Editing a nanobody against a biotin carboxyl carrier protein

The target is the biotin carboxyl carrier protein subunit of acetyl-CoA carboxylase from a Bacteroidales bacterium.

Target sequence: MEDQFNVNDQEQFVDFVIDNDVYRTTLNKTYKKRKPYEPHNPKKITSFMPGTIQEVFVAPGQEVTATTVLCILEAMKMKNLIFPPYNGVIKAINVTSGQMVPKNFVLIELE

Starting nanobody, numbered sequentially rather than by an antibody scheme: QVQLVESGGGLVQPGRSLRLSCAASGYTGPPKLWAWYRQAPGKQRELVASITSLDYIYYADSVKGRFTISRDNGKNTVYLQMNSLKPEDTAVYYCNVNANNYWGQGTQVTVSS

Co-folded model of the target and the binder:
Amino acid sequence: MEDQFNVNDQEQFVDFVIDNDVYRTTLNKTYKKRKPYEPHNPKKITSFMPGTIQEVFVAPGQEVTATTVLCILEAMKMKNLIFPPYNGVIKAINVTSGQMVPKNFVLIELE
Amino acid sequence: QVQLVESGGGLVQPGRSLRLSCAASGYTGPPKLWAWYRQAPGKQRELVASITSLDYIYYADSVKGRFTISRDNGKNTVYLQMNSLKPEDTAVYYCNVNANNYWGQGTQVTVSS
Repeated sequence: MEDQFNVNDQEQFVDFVIDNDVYRTTLNKTYKKRKPYEPHNPKKITSFMPGTIQEVFVAPGQEVTATTVLCILEAMKMKNLIFPPYNGVIKAINVTSGQMVPKNFVLIELE
Repeated sequence: QVQLVESGGGLVQPGRSLRLSCAASGYTGPPKLWAWYRQAPGKQRELVASITSLDYIYYADSVKGRFTISRDNGKNTVYLQMNSLKPEDTAVYYCNVNANNYWGQGTQVTVSS
């Protein structure tokens, strides 16, 4: 007897969306001067690595929270959910679906 | 006007299962992103699971392996199968579409002995 049609065998890609050495590297290297200064501009949400924008789910003027999924960045065959760092209002969307972006590209700006 | 109706919540003992449903109406096209959020008393609403129109699925670490999100093609309905429920899963569960600011009343899930 066949199981029901399972549209999505859940792959483990989701576990890698936010999980790498990023925060551990930041903690271990808080003394280093080499890190980019992008975190000091909380209004600009940048790509953390080169990749392709899969989908964008928000629009200018939209209220968002730190748990709102803004877009998906596909990098190294992983689909990474991009969240705002805090609650805010979308000022600008600088990307479209299918666009390749380099590291530190400003994807979305908050007001 | 978009309306979201959550259902399927209830009071259950730890280890039991519930299946939540969310029906959307008032859309002129299919959603791109379905999501389940939950909010426990005194806490911020948090993302639990999401699924895109390309069937990309996300789960929060706290529910991974226990919860399964799915959607019905051709219907504006998303589901959350919640297995092995724990007291910390107690919350009002809300669905959301395309990260919009419209929220339904939610459905209460209470897990306690």

All structures and outcomes here are computed, and none has been confirmed by experiment.

Step 1. If Y58L is applied to the binder, predicted binding goes down. Y58, in the binder's CDR2, rests against target V14 and L81, and with leucine there the nanobody has no reliable placement on the target. Leucine is still hydrophobic, which suggests that the site needs more of what tyrosine offers, perhaps its reach or its flat ring. Y58 stays.

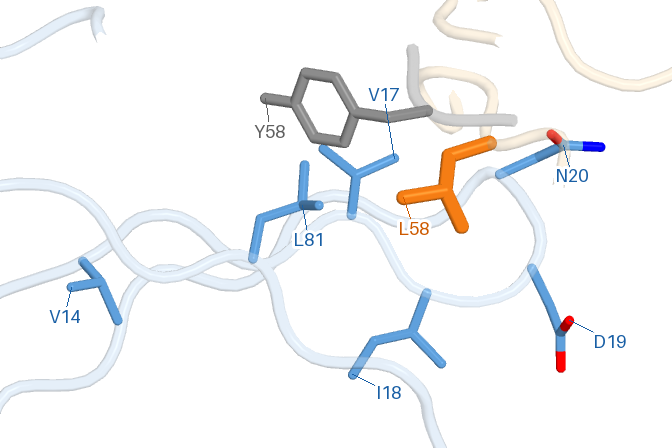
Y58L near target V14, I18 and L81, with the old side chain in gray, the new one in orange and target residues in blue. Dashes in these pictures mark polar contacts in a single prediction; the text follows the consensus of the predictions, so the two can differ.

Step 2. Against the target, A99P is predicted to make a worse binder. A99, in CDR3, hydrogen-bonds through its backbone to target Q62, whereas the proline variant cannot be positioned with confidence. Proline lacks an amide hydrogen and restricts the backbone, and either property could upset that bond. The edit is dropped.

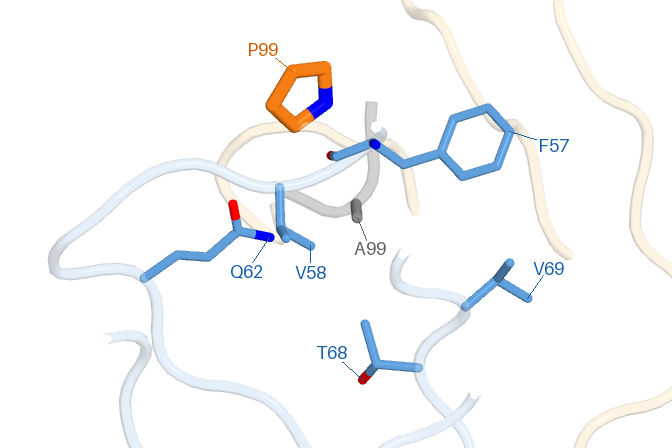
A99P with target F57, V58, Q62, T68 and V69.

Step 3. Taken alone, the D55Y variant is expected to bind about as tightly as the best design so far. Neither side chain at this CDR2 position holds a lasting contact with the target. The neighboring binder residue L54 stops packing against target E55, apparently at little cost. The binder keeps D55.

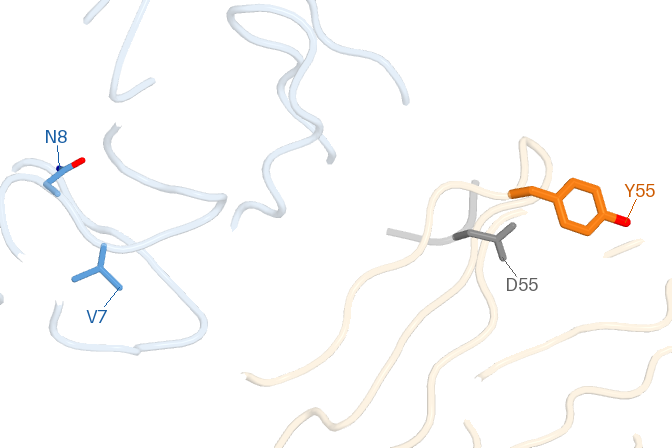
D55Y with target V7 and N8.

Step 4. Relative to the best design so far, Y59F is predicted to bind about the same. The edit removes a hydroxyl from a CDR2 residue that has no consistent target partner before or after. Binder L54 again loses its contact with target E55, a further sign that this contact contributes little. Y59 is retained.

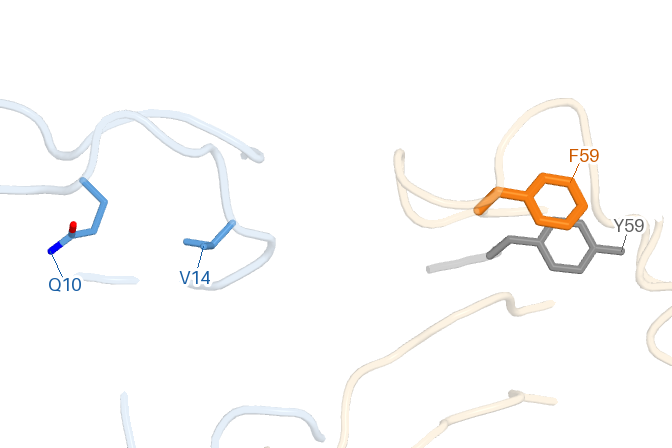
Y59F with target Q10 and V14.

Step 5. With Y58G applied to the binder, computed binding falls. Glycine removes the whole CDR2 side chain that lay against target V14 and L81, and the pose becomes uncertain. Since leucine also falls short here, the simplest inference is that the tyrosine ring helps seat the binder. The edit is discarded.

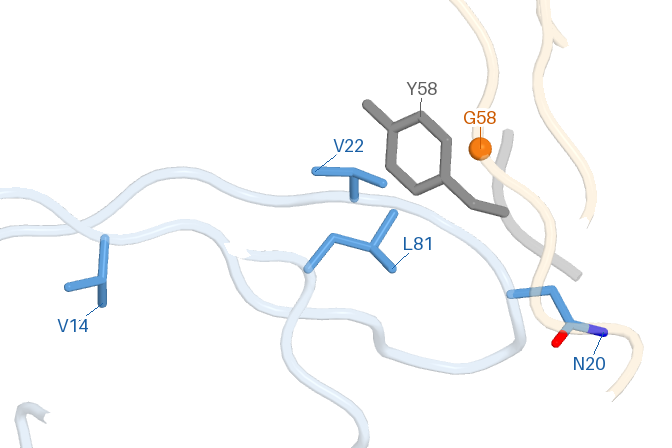
Y58G with target V14, N20, V22 and L81.

Step 6. Against the target, A99S makes for a better binder in the prediction. Serine keeps the CDR3 backbone hydrogen bond to target Q62 and adds a hydrogen bond to the backbone of target V69. It is only a hydroxyl larger than alanine, so it probably reaches this polar partner without crowding the site. A99S is carried forward.

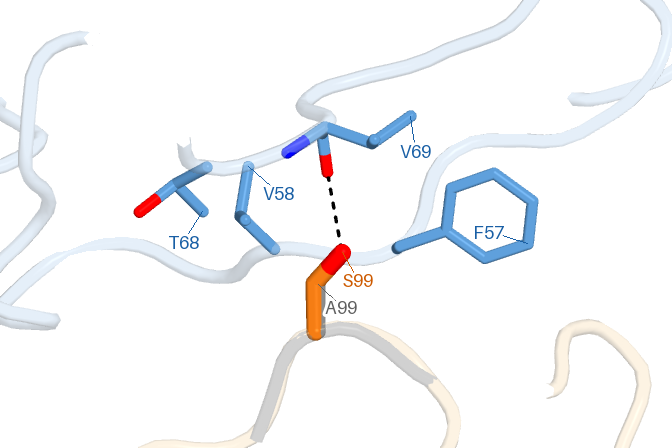
A99S with target F57, V58, T68 and V69, the old binder overlaid on the new pose.

Step 7. On its own, S99R is expected to bind far less tightly than the best design so far. Serine's hydrogen bonds to target Q62 and V69 give way to a complex with no dependable arrangement. Arginine is long and charged, and it is probably too large for a place that accommodates alanine and serine. S99 stays.

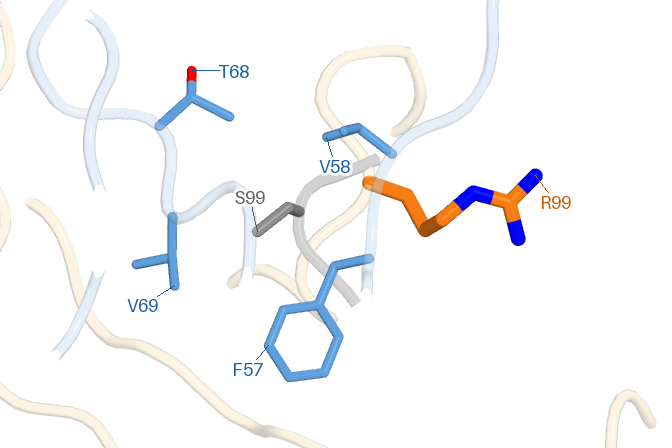
S99R overlaid on the earlier design's pose, with target F57, V58, T68 and V69.

Step 8. Compared with the best design so far, N98S is predicted to bind worse. Both asparagine and serine at this CDR3 position only graze target F57, so direct contact does not explain the loss. However, the pose shifts, and binder N101 loses a hydrogen bond to the backbone of target E63. N98 may therefore help hold the loop in shape, and it is kept.

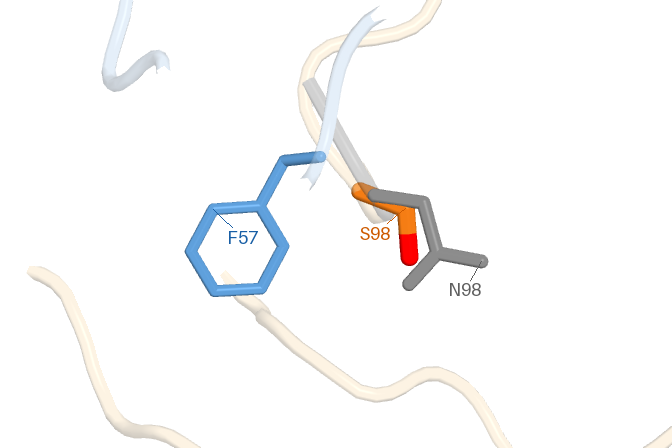
N98S beside target F57.

Step 9. If K32F is made in the binder, predicted binding drops sharply. K32, in CDR1, lies against target F57, but the phenylalanine variant finds no convincing pose. An aromatic neighbor does not necessarily call for another ring. Lysine offers a flexible hydrocarbon stem and a positive tip, and losing either could matter here. The edit is rejected.

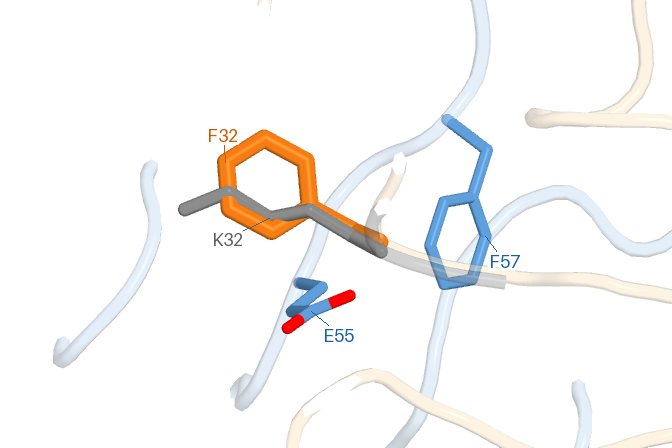
K32F with target E55 and F57.

Step 10. Against the target, K32D is computed to give a far worse binder. Lysine's packing against target F57 is gone, and aspartate puts a negative charge close to target E55. Repulsion likely contributes, but neutral phenylalanine also fares badly, so the shared cause may be the loss of a flexible, positive side chain beside an acidic residue. K32 remains.

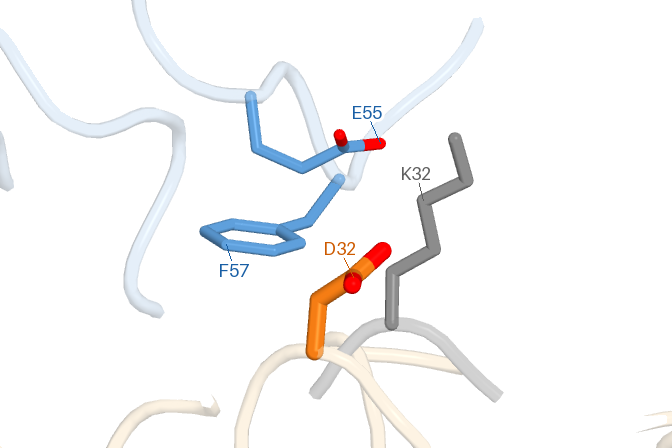
K32D with target E55 and F57.

Step 11. Taken alone, the L33A variant is predicted to bind much less tightly than the best design so far. L33, in CDR1, nestles against target F57 and V69, and with alanine the binder's position is no longer well defined. A methyl group is probably too short to cover these two hydrophobic side chains. The leucine stays.

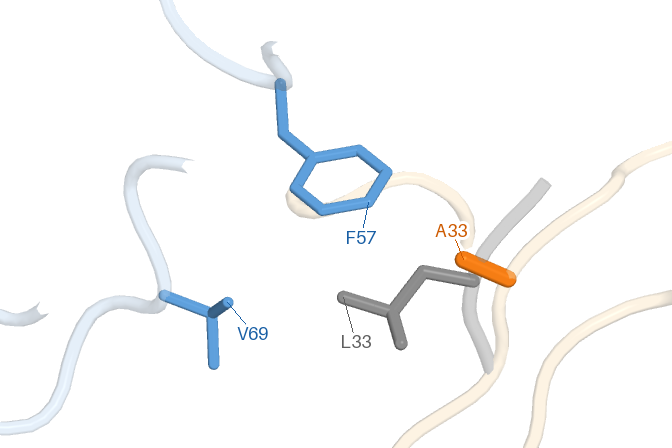
L33A overlaid on the earlier design's pose, with target F57 and V69.

Step 12. Relative to the best design so far, L33D is expected to bind far worse. Again no trustworthy pose replaces leucine's packing against target F57 and V69. Burying a carboxylate on a nonpolar surface is costly, and together with the alanine result this points to a need for hydrophobic bulk. L33 is kept.

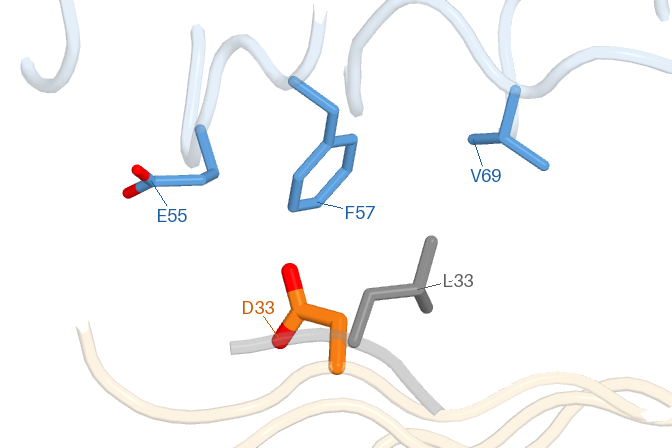
L33D overlaid on the earlier design's pose, with target E55, F57 and V69.

Step 13. When Y56W is applied to the binder, predicted binding goes up. Y56, in CDR2, leans on target K79 and hydrogen-bonds to its backbone. Tryptophan gives up that bond and, in a shifted pose, spreads across target I72, K79 and L81. The broader nonpolar contact of its larger ring seems to outweigh the lost hydrogen bond. Y56W joins A99S in the best design so far.

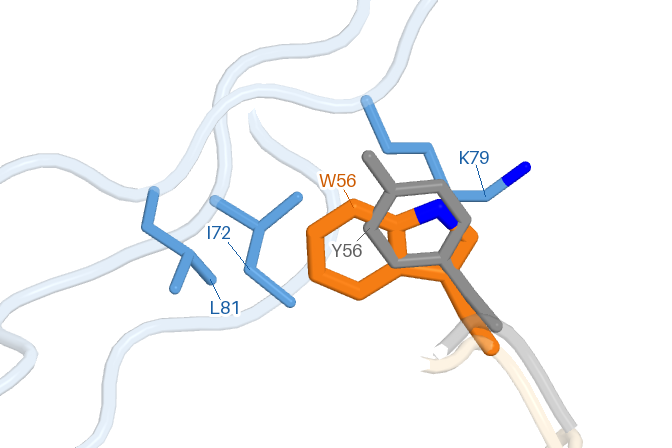
Y56W with target I72, K79 and L81.

Step 14. Against the target, L54D is modelled as a better binder. In the best design so far, L54 in CDR2 has no stable contact with the target, whereas aspartate forms a salt bridge with target K79. The gain plausibly comes from pairing the charge of a lysine that binder W56 already packs against. L54D is carried forward with A99S and Y56W.

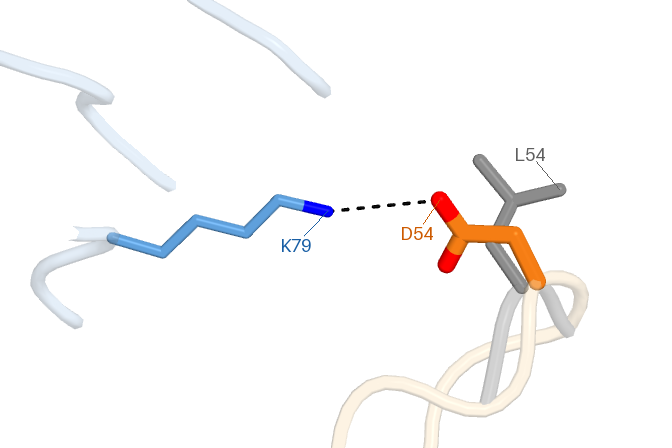
L54D beside target K79.

Step 15. By itself, S53D is expected to leave binding about as tight as in the best design so far. Neither serine nor aspartate at this CDR2 position steadily engages the target. Binder K32 picks up packing against target E55, with no clear benefit. Unlike the acid next door at binder position 54, this one finds no partner, and it is not adopted.

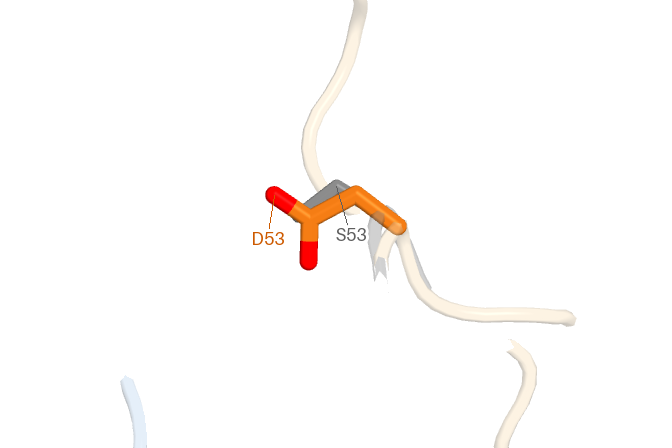
S53D, with no target residue near enough to draw.

Step 16. Relative to the best design so far, N100T is computed to bind much the same. This CDR3 residue only brushes target Q62, whether it is asparagine or threonine. Exchanging two modest polar side chains at so light a contact probably changes little. N100 stays.

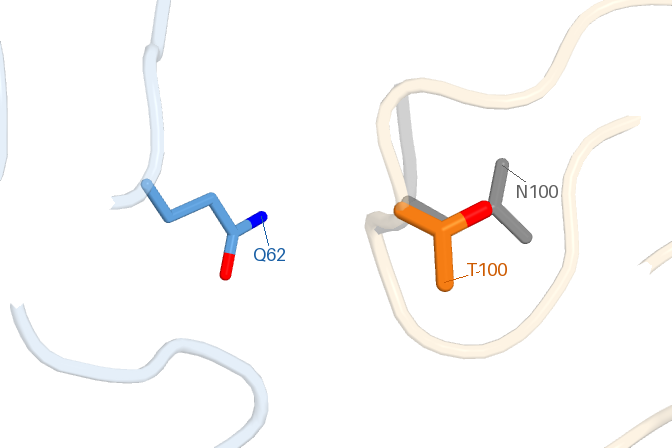
N100T beside target Q62.

Step 17. If G29L is applied to the binder, predicted binding stays roughly flat. This CDR1 position makes no persistent target contact as glycine or as leucine. The added hydrophobic side chain appears to have no target surface to cover, and the design keeps G29.

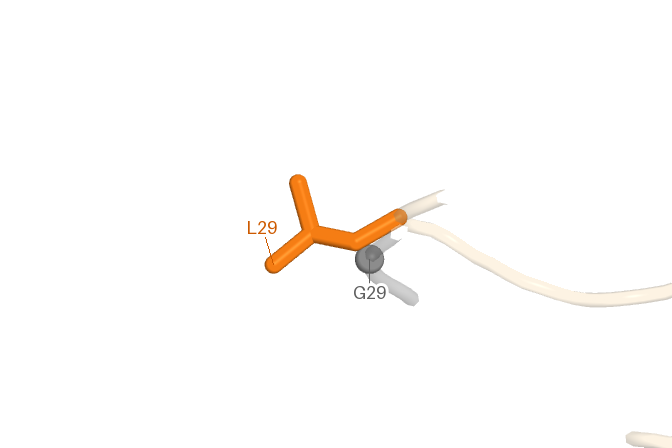
G29L, with the old binder overlaid on the new pose and no target residue near enough to draw.

Step 18. Against the target, D55G makes for an essentially unchanged binder in the prediction. Neither residue has a steady hold on the target. With aspartate, tyrosine and glycine giving similar results, this CDR2 position seems indifferent to side-chain size and charge. D55 is left in place.

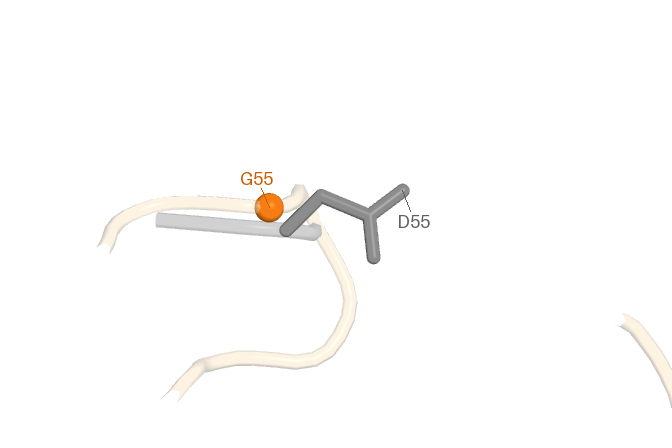
D55G, with no target residue close enough to show.

Step 19. Taken alone, the N98F variant is predicted to bind far less tightly than the best design so far. Asparagine skims target F57, and phenylalanine makes only glancing contact with target F57 and Q62, which does not account for so large a loss. As both a smaller and a larger replacement do worse, a role for asparagine in shaping CDR3 remains plausible but unproven. N98 is retained.

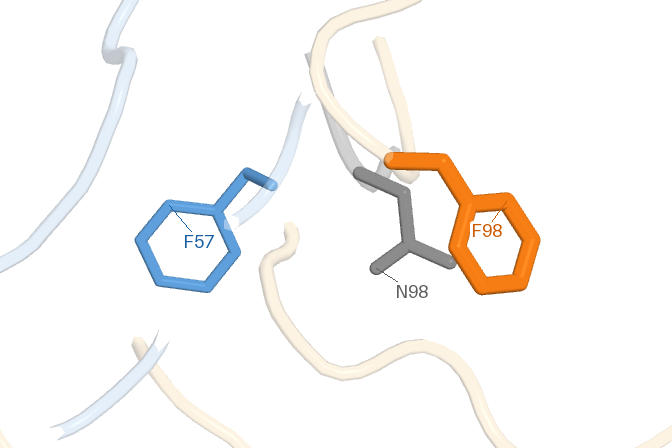
N98F beside target F57.

The best design overall is L54D+Y56W+A99S. It is predicted to bind far better than the starting nanobody, and its interface is modelled with confidence.

Final sequence: QVQLVESGGGLVQPGRSLRLSCAASGYTGPPKLWAWYRQAPGKQRELVASITSDDWIYYADSVKGRFTISRDNGKNTVYLQMNSLKPEDTAVYYCNVNSNNYWGQGTQVTVSS

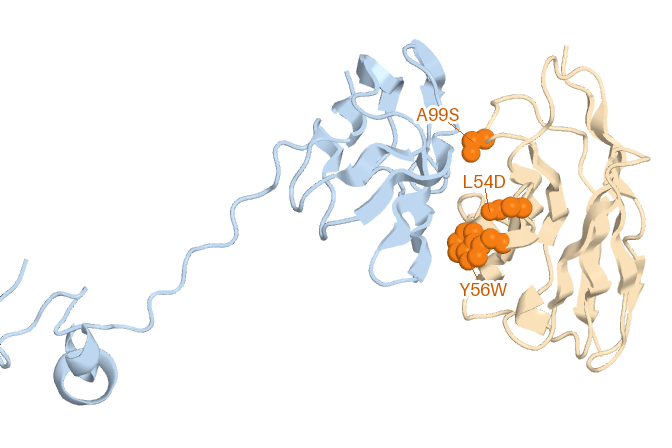
The whole final complex, with the target in pale blue, the binder in pale orange and the side chains of L54D+Y56W+A99S as orange spheres.

The predictions favor a binder that covers two hydrophobic patches on this target and pairs with a charge beside each. At target F57 and V69, they favor a sizable nonpolar side chain, leucine, at binder position 33. Next to it they favor lysine at position 32, which forms a salt bridge with target E55 in the final design. At target I72 and L81, they favor large aromatic residues in CDR2, with W56 covering both and Y58 resting on L81, while binder D54 pairs with target K79.

In CDR3, the predictions favor a close polar fit. A small hydroxyl-bearing residue, S99, bonds to target Q62 and the backbone of V69, and binder N101 bonds to the backbone of target E63. Asparagine is preferred at binder position 98 despite its faint contact. The framework also takes part, with Y37 and R45 hydrogen-bonding to target T67 and L47 lying against target F83, although no edit tests these three positions or N101.

The predictions argue against shrinking binder L33 or Y58, placing an acid at position 32 or 33, swapping K32 for phenylalanine, putting proline or arginine at 99, and replacing N98 with serine or phenylalanine. The edits tried at binder positions 29, 53, 55, 59 and 100 make little difference. What the predictions favor is a side chain matched to a partner within reach: a hydroxyl for a backbone group, a broad ring for a nonpolar patch and an acid for a lysine.